Tuning an antibody against a Streptomyces WD40 repeat protein

The surface this antibody covers is a patch of strands and loops on a WD40 repeat domain-containing protein from Streptomyces. It is rich in threonines and other small residues, with arginines, aspartates and tryptophans among them.

Target sequence: MVVISPDGTWLATGGDDGRVWIWDAATGRTTATLTGHTGSVTAVAISPDGTQLATVSNDRTVLIWDRSSGDLVTAMRTEGALRALKWTPGGDGLAAGGDLGLYLYDFDPGVQPTS

Starting antibody Fv: VH: DVQLQESGPSLVKPSQTLSLTCSVTGDSIEFGYWSWIRKFPGNRLEYMGYVNQGDGATYNPSLKSRISITRDTSKNQYYLDLNSVTTEDTATYYCANNNLSYWGQGTLVTVSA VL: DIVLTQSPATLSVTPGNSVSLSCRASQSVDQVLHWYQQKSHESPRLLIKYASQLHSGIPSRFSGSGSGTDFTLSINSVETEDFGMYFCQQTFSTPPTFGGGTKLEIK

This is the structural model for those sequences.
């Protein structure tokens, strides 16, 4: 699967080996690889402001990445296989869908690490 | 900040299993990649492998039949087991986080009869 | 495996001068190449990720460039704390591999 950034300057793809590839849209060359999934990446979604990337995998995780650094921001386990992801319009939440239904994840008020 | 600390024996006999522990503070190992790297005499670095949030591990093919990397999230520790060592496994062993931005201090392990 | 060849093996420089260190890959790694510094008796320290992105906390006298097979780490106005070993690493292909290193030493 392929997703295009909001400004059209970069793309993200998820692979069967669990890698997520970031591409420069003008050159078609890889600018980053994100490794964290141990199973096929089944969906990829870019946040509305283009600063974050969400990925879901057959490894039963959802990973959130910072686009500019490529660093893992946070992660969540899922109960079942998920095949669809979409960020809320404000970028503060994520909807995921799969065999067991619809899941909603909230990043700001409901999912804070210790701070 | 994140801190990683290797621990384990500094001397291992040939044919034995080398076992090391990485203790992590300042971050949880529940998610992300947690890696082992080693540095041989003569400054050659080798990426050994990692364990991640699914308890999945990926290993350097050169080690795949001998290496195991596991974790215990309740202790915030992860482990290296390297079986059937020879003198060629003498190296300084490092643990490191996902993007290798934080490394442990390293522990020298000598394999000698 | 992708082989990374670093040159020169040793580079002697007087503090205040600038240097460039080379890393050449046996096949293209696009921009997925990283640089580390290791001083005596210390752990490696990440300097540059993805060929040109300066890691947080690294002085701006360090910079990286290149893509494909040819990469350069530049140190503008070398300081005494910069002496030590420098390694490149690719994470484009499995397994990740490191170069053999360049030793930066005082002239």
């Amino acid at each position: 699967m392929v997703v295009i950034s909001p400004d059209g300057t970069w793309l993200a793809t998820g692979g069967d080996d669990g890698r997520v590839w970031i591409w420069d849209a003008a050159t078609g060359r890889t600018t980053a690889t994100l490794t964290g999934h141990t199973g096929s990446v089944t969906a990829v979604a870019i946040s509305p402001d283009g600063t974050q990337l969400a990925t879901v995998s057959n490894d039963r995780t959802v990973l959130i990445w910072d686009r500019s650094s490529g660093d893992l921001v946070t992660a969540m386990r899922t109960e079942g296989a998920l095949r669809a992801l979409k960020w809320t319009p404000g970028g503060d939440g994520l909807a995921a869908g799969g065999d067991l239904g619809l899941y909603l994840y909230d990043f700001d008020p409901g999912v804070q690490p210790t701070s | 900040d994140v801190q990683l600390q290797e621990s384990g024996p500094s001397l291992v006999k040939p044919s034995q299993t080398l076992s090391l522990t990485c203790s992590v503070t300042g971050d949880s190992i529940e998610f992300g990649y947690w890696s082992w790297i080693r540095k041989f005499p003569g400054n050659r670095l080798e990426y050994m492998g990692y364990v991640n949030q699914g308890d999945g591990a990926t290993y350097n093919p050169s080690l795949k039949s001998r290496i195991s990397i596991t974790r215990d999230t309740s202790k915030n520790q992860y482990y290296l087991d390297l079986n059937s060592v020879t003198t060629e496994d003498t190296a300084t062993y490092y643990c490191a986080n996902n993007n290798l931005s934080y490394w442990g201090q390293g522990t020298l392990v000598t394999v000698s009869a | 495996d992708i082989v990374l060849t670093q040159s020169p093996a040793t580079l002697s420089v007087t503090p205040g001068n600038s240097v460039s260190l080379s890393c050449r890959a046996s096949q293209s790694v696009d921009q997925v190449l990283h640089w580390y510094q290791q001083k005596s008796h210390e752990s490696p320290r990440l300097l540059i990720k993805y060929a040109s992105q300066l890691h947080s906390g690294i002085p701006s006298r360090f910079s990286g460039s290149g893509s494909g097979t040819d990469f350069t780490l530049s140190i503008n106005s070398v300081e005494t704390e910069d002496f030590g070993m420098y390694f490149c690493q690719q994470t484009f292909s499995t397994p990740p591999t490191f170069g053999g290193g360049t030793k930066l030493e005082i002239k």

Every structure and binding outcome here is computed, with nothing measured in an assay. Antibody residues are marked heavy or light and numbered sequentially along each chain; unmarked residues are the target's. Each step mutates the baseline, meaning the best design so far.

1. Q: How does binding fare with tyrosine in place of heavy Phe31, proline in place of heavy Asn52 and glycine in place of light Ser93? A: Predicted binding is greatly impaired. In the baseline, heavy Phe31 rests on Ala75, heavy Asn52 hydrogen-bonds to the Gly36 backbone, and light Ser93 grazes Arg19. Proline cannot donate that bond, which may matter, but the variant has no reliable pose to inspect.

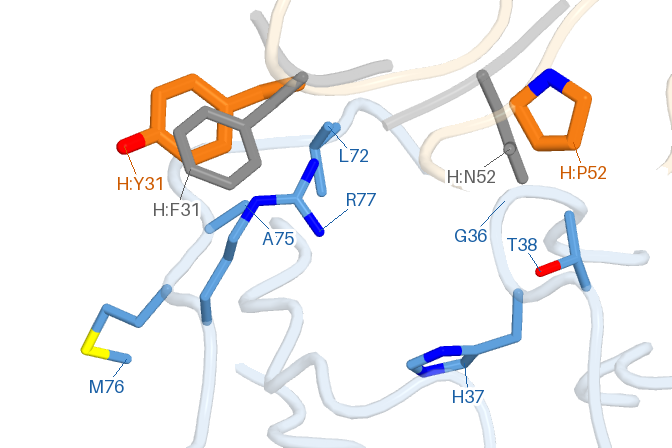
Tyrosine in place of heavy Phe31 and proline in place of heavy Asn52 near Ala75 and Gly36, with old side chains gray, new ones orange and target residues blue. Here and below, any dashes link polar atoms that lie close in one sampled model; some don't hold up in repeat predictions, and the text doesn't count them.

2. Q: Would tyrosine in place of heavy Gly54, serine in place of heavy Asn98 and asparagine in place of light Lys49 disrupt binding? A: Yes, severely, in the prediction. The two heavy residues hardly engage the target, but light Lys49, in the framework, forms a salt bridge with Asp71. Losing that charge is one plausible cause, and tyrosine's bulk another.

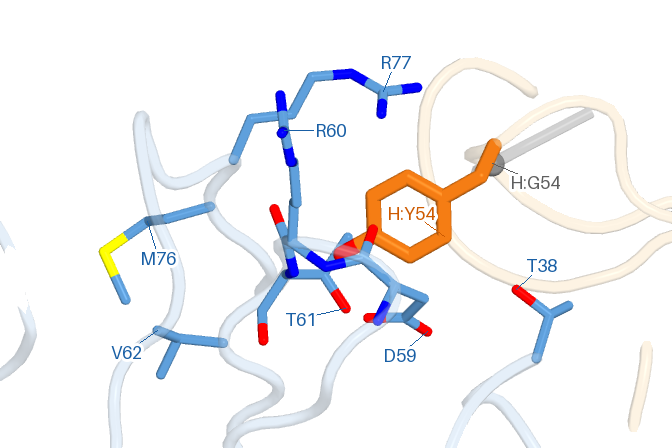
Tyrosine in place of heavy Gly54, near Thr38 and Arg77.

3. Q: What do leucine in place of heavy Phe31 and arginine in place of light Tyr50 do to binding? A: They sharply weaken modelled binding. Both remove rings lying against alanines, Ala75 and Ala32 respectively, and light Tyr50 also bonds to the Thr33 backbone. Flat rings may cover these small residues better.

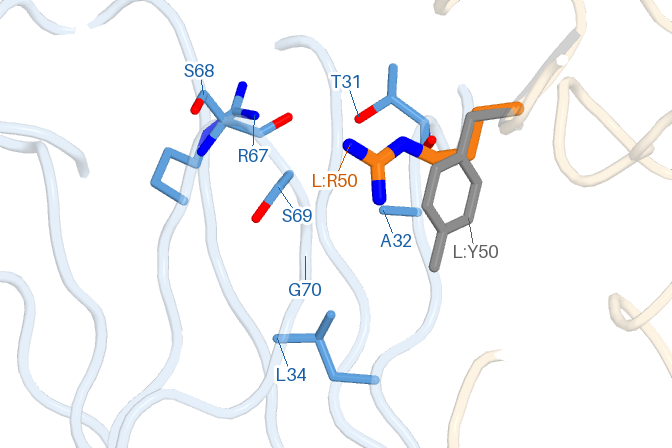
Arginine in place of light Tyr50, near Ala32 and Arg67.

4. Q: Should aspartate in place of heavy Gly54 go into affinity maturation? A: Not on this baseline; it badly undermines predicted binding. This CDR-H2 glycine only brushes Arg77, and the variant cannot be placed with confidence, so the contacts leave the loss unexplained.

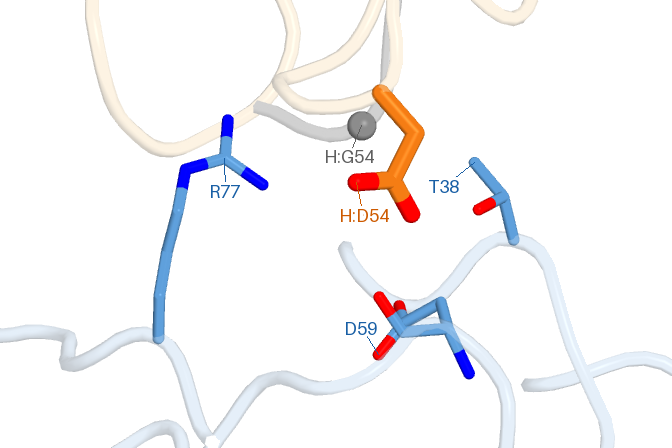
Aspartate in place of heavy Gly54, near Thr38, Asp59 and Arg77.

5. Q: Do phenylalanine in place of heavy Tyr33 and arginine in place of light Phe92 make a better or a worse binder? A: A worse one, as computed. Heavy Tyr33 covers Thr35 and Gly36, while light Phe92 leans on Trp21 and bonds through its backbone to Arg19. The new arginine might be repelled by Arg19, though no dependable pose confirms it.

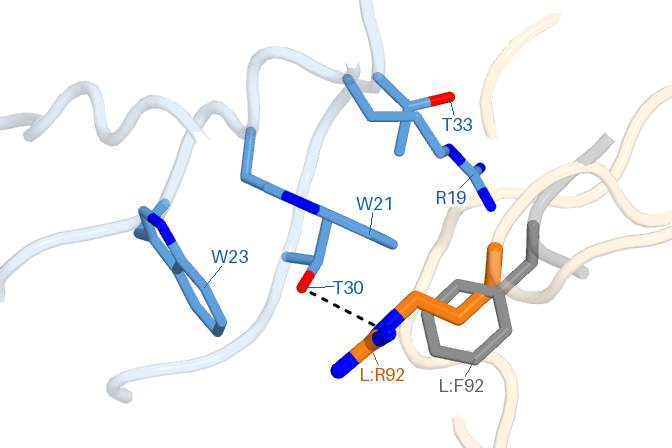
Arginine in place of light Phe92, near Arg19 and Trp21.

6. Q: What is the outcome of arginine in place of heavy Asn99 and methionine in place of light Gln31? A: Much poorer predicted binding. Heavy Asn99 in CDR-H3 hydrogen-bonds to Asp71, and light Gln31 sits against Thr31. Arginine complements aspartate in charge, but may be too long here, or too near light Lys49.

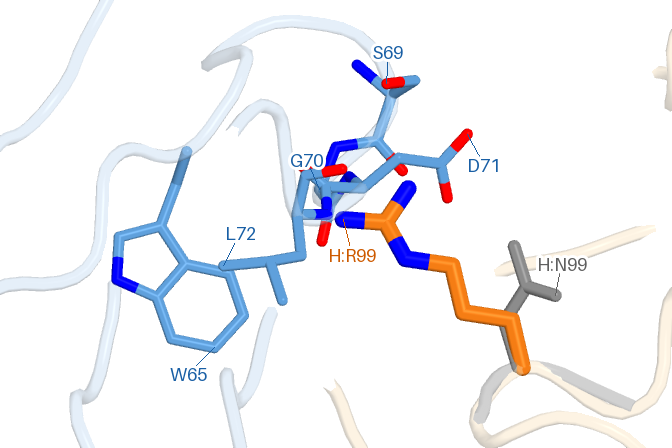
Arginine in place of heavy Asn99, near Asp71.

7. Q: Would serine in place of heavy Gln53, glutamate in place of heavy Gly54 and methionine in place of light Phe92 disrupt binding? A: Yes, modelled binding is badly disrupted. Serine probably cannot reach Thr61 as heavy Gln53 does, and flexible methionine may sit less well on Trp21. Glutamate's share cannot be separated from theirs.

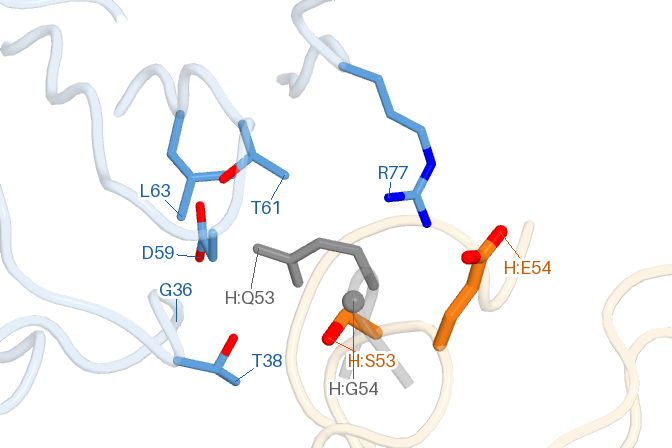
Serine in place of heavy Gln53 and glutamate in place of heavy Gly54, near Thr61 and Arg77.

8. Q: What does arginine in place of light Gln53 do to binding? A: It strengthens predicted binding and enters the baseline. The CDR-L2 glutamine scarcely reaches Ser68, whereas arginine hydrogen-bonds to the backbones of Thr31, Arg67 and Ser68. Its length and multiple donors suit exposed carbonyls, apparently outweighing the like charge of Arg67 and some contacts lost elsewhere.

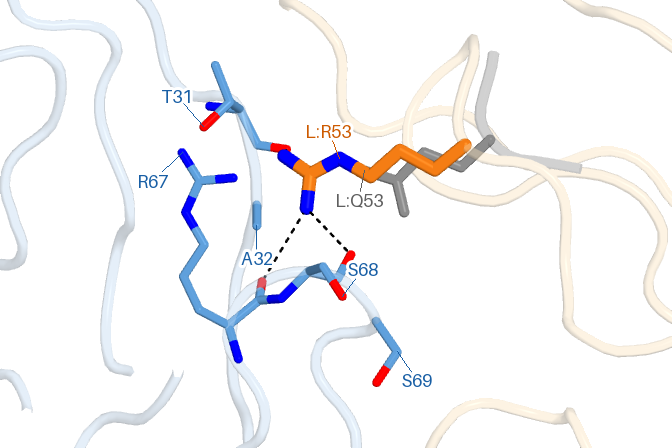
Arginine in place of light Gln53, near Thr31, Arg67 and Ser68.

9. Q: Should threonine in place of heavy Tyr33 and aspartate in place of light Val32 be carried forward? A: No; computed binding falls steeply. Threonine removes the ring over Thr35 and Gly36, along with the hydroxyl reaching the His37 backbone. Aspartate puts a charge where valine nestles against Thr30 and Thr33, probably a costly place to bury one.

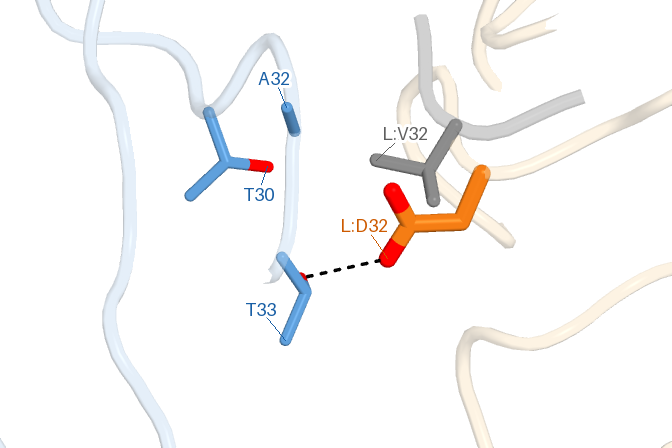
Aspartate in place of light Val32, near Thr30 and Thr33.

10. Q: Is the binder better or worse with aspartate in place of heavy Gly54 and isoleucine in place of light Val32? A: Better, by prediction, and both are kept. The larger isoleucine spreads CDR-L1 packing across Thr30 through Thr33. Aspartate gains a hydrogen bond to Thr38 and a salt bridge with Arg77. Since it fails alone in step 4, its effect seems to depend on the rest of the antibody.

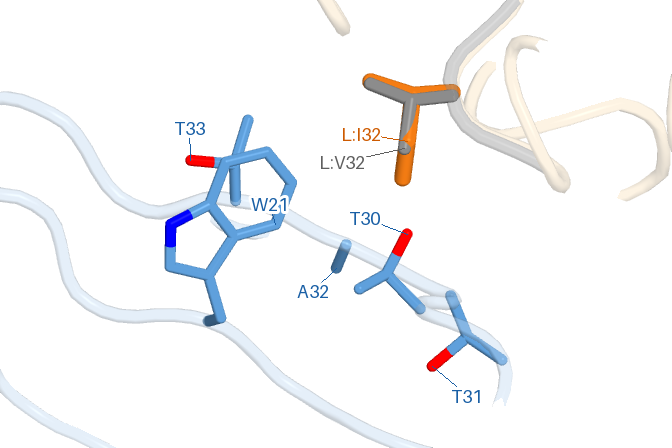
Isoleucine in place of light Val32, near Thr30 through Thr33.

11. Q: How does binding respond to aspartate in place of heavy Glu30, glutamine in place of light Lys49 and tyrosine in place of light Arg53? A: It is predicted to suffer greatly. The mutations shorten the acid paired with Arg77, neutralise the partner of Asp71 and remove arginine's backbone-binding group. Any of these could contribute.

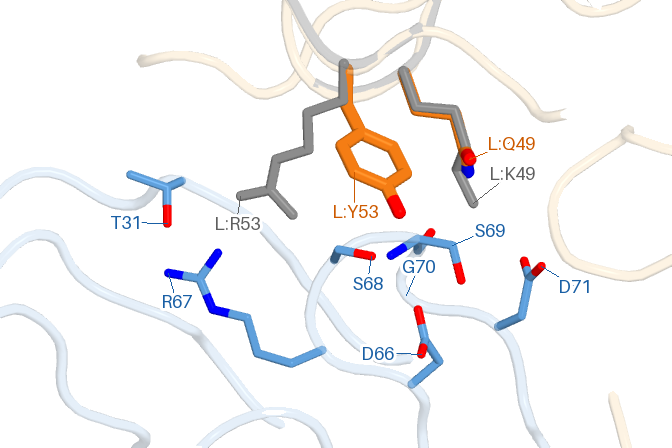
Tyrosine in place of light Arg53 and glutamine in place of light Lys49, near Ser68 and Asp71.

12. Q: Would serine in place of light Arg53 disrupt binding? A: Yes, the modelled loss is large. Serine is presumably too short to bridge the backbones of Thr31, Arg67 and Ser68. Like step 8, this single mutation isolates the arginine's value.

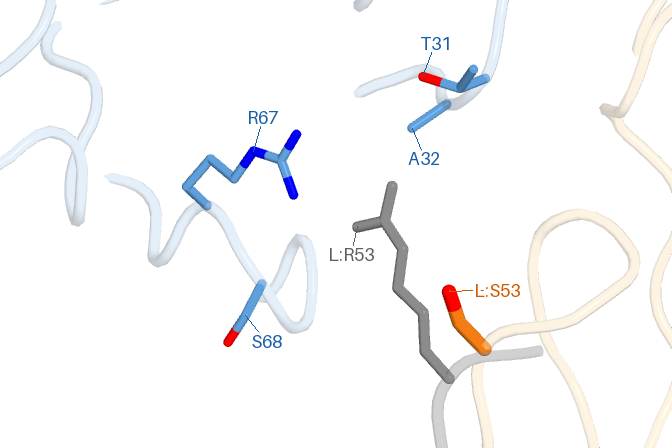
Serine in place of light Arg53, near Thr31, Arg67 and Ser68.

13. Q: What do phenylalanine in place of heavy Tyr33 and arginine in place of heavy Asn52 do? A: They strengthen computed binding, and both join the baseline. The ring, which in the current baseline rests only on Thr35, now also covers Gly36, while arginine lies against Thr38 as asparagine does. The gain may be indirect, since heavy Gln53 acquires a hydrogen bond to Thr61, and heavy Asn98 one to Thr35.

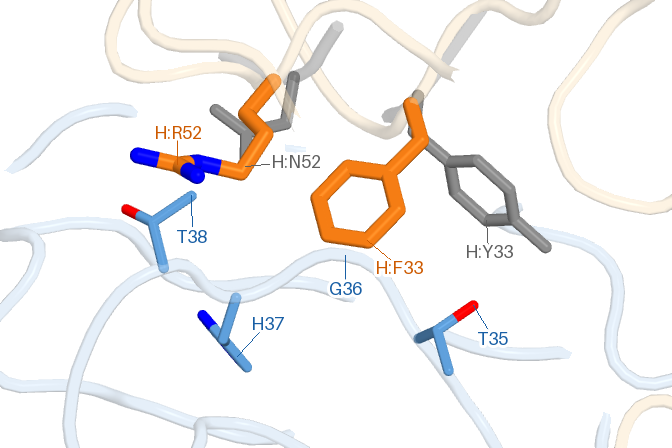
Phenylalanine in place of heavy Tyr33 and arginine in place of heavy Asn52, near Thr35 and Thr38.

14. Q: Should glutamine in place of both light Asp30 and light Phe92 be adopted? A: No; it is expected to undermine binding severely. Light Asp30 hydrogen-bonds to Thr30 and forms a salt bridge with Arg29, which neutral glutamine cannot keep. The other glutamine offers Trp21 a polar, probably poorer, partner.

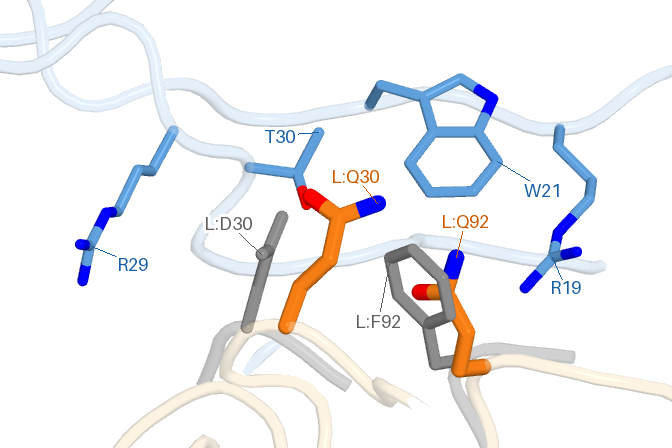
Glutamine in place of light Asp30 and light Phe92, near Arg29 and Trp21.

15. Q: Do leucine in place of heavy Gly32, isoleucine in place of light Phe92 and tyrosine in place of light Pro96 give a better or a worse binder? A: A better one in the model, and all three stay. Where glycine makes little contact, leucine in CDR-H1 reaches hydrophobic Trp65 and Leu72. Isoleucine preserves the Arg19 and Trp21 contacts, and tyrosine just skims Thr35. Leucine is the likeliest contributor, though untested alone, and the gain comes despite heavy Asn98 losing its bonds to Thr35.

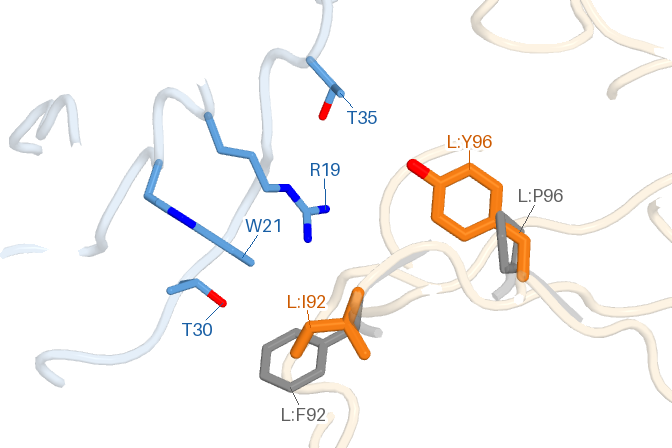
Isoleucine in place of light Phe92 and tyrosine in place of light Pro96, near Trp21 and Thr35.

16. Q: What follows from valine in place of light Ile32 and isoleucine in place of light Tyr96? A: Predicted binding is impaired, so the baseline stands. Valine meets Thr33 instead of Thr31 and Ala32, and light position 96 loses its faint touch on Thr35. Reduced packing may outweigh the contacts the heavy chain regains with Thr35 and Gly36.

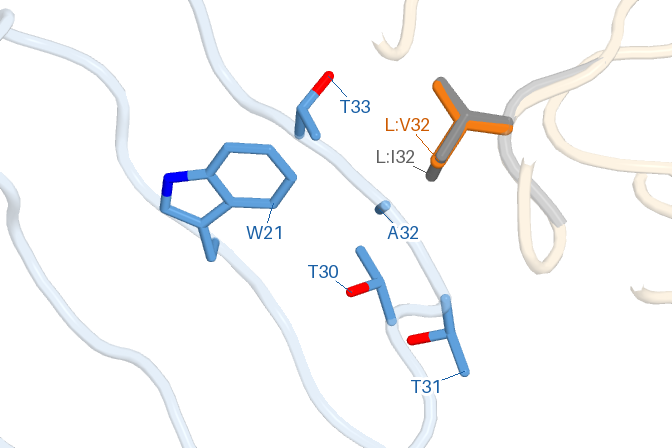
Valine in place of light Ile32, near Thr31, Ala32 and Thr33.

The best design combines steps 8, 10, 13 and 15, and is predicted to bind far better than the start, with a confidently modelled interface.

Final sequence: VH: DVQLQESGPSLVKPSQTLSLTCSVTGDSIEFLFWSWIRKFPGNRLEYMGYVRQDDGATYNPSLKSRISITRDTSKNQYYLDLNSVTTEDTATYYCANNNLSYWGQGTLVTVSA VL: DIVLTQSPATLSVTPGNSVSLSCRASQSVDQILHWYQQKSHESPRLLIKYASRLHSGIPSRFSGSGSGTDFTLSINSVETEDFGMYFCQQTISTPYTFGGGTKLEIK

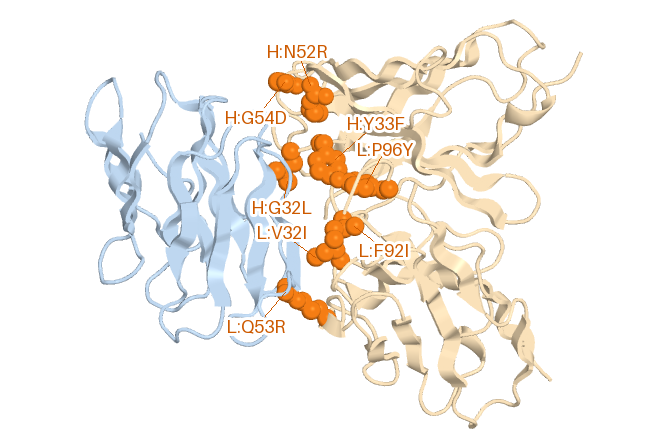
The final complex, with the target pale blue, the binder pale orange and side chains that differ from the start as orange spheres.

On the light chain, the predictions most clearly favor arginine at 53, a long donor for the target's backbone. They also favor keeping light Lys49 beside Asp71, light Asp30 at Thr30 and light Tyr50 over Ala32, with hydrophobic isoleucines at light 32 and 92.

On the heavy chain, they favor nonpolar side chains at 31, 32 and 33, covering Ala75, Trp65, Leu72 and Thr35. Polar contacts surround these: heavy Glu30 with Arg77, heavy Gln53 with Asp59 and Thr61, and heavy Asn99 with Asp71. Heavy Arg52 and heavy Asp54 lie against Thr38, though the aspartate is favored only in combination.

The predictions argue against shortening light 53, neutralising light 49, or putting polar or charged side chains at light 32 and 92. Only the first of these warnings rests on a single mutation; the others are inferred from combined ones.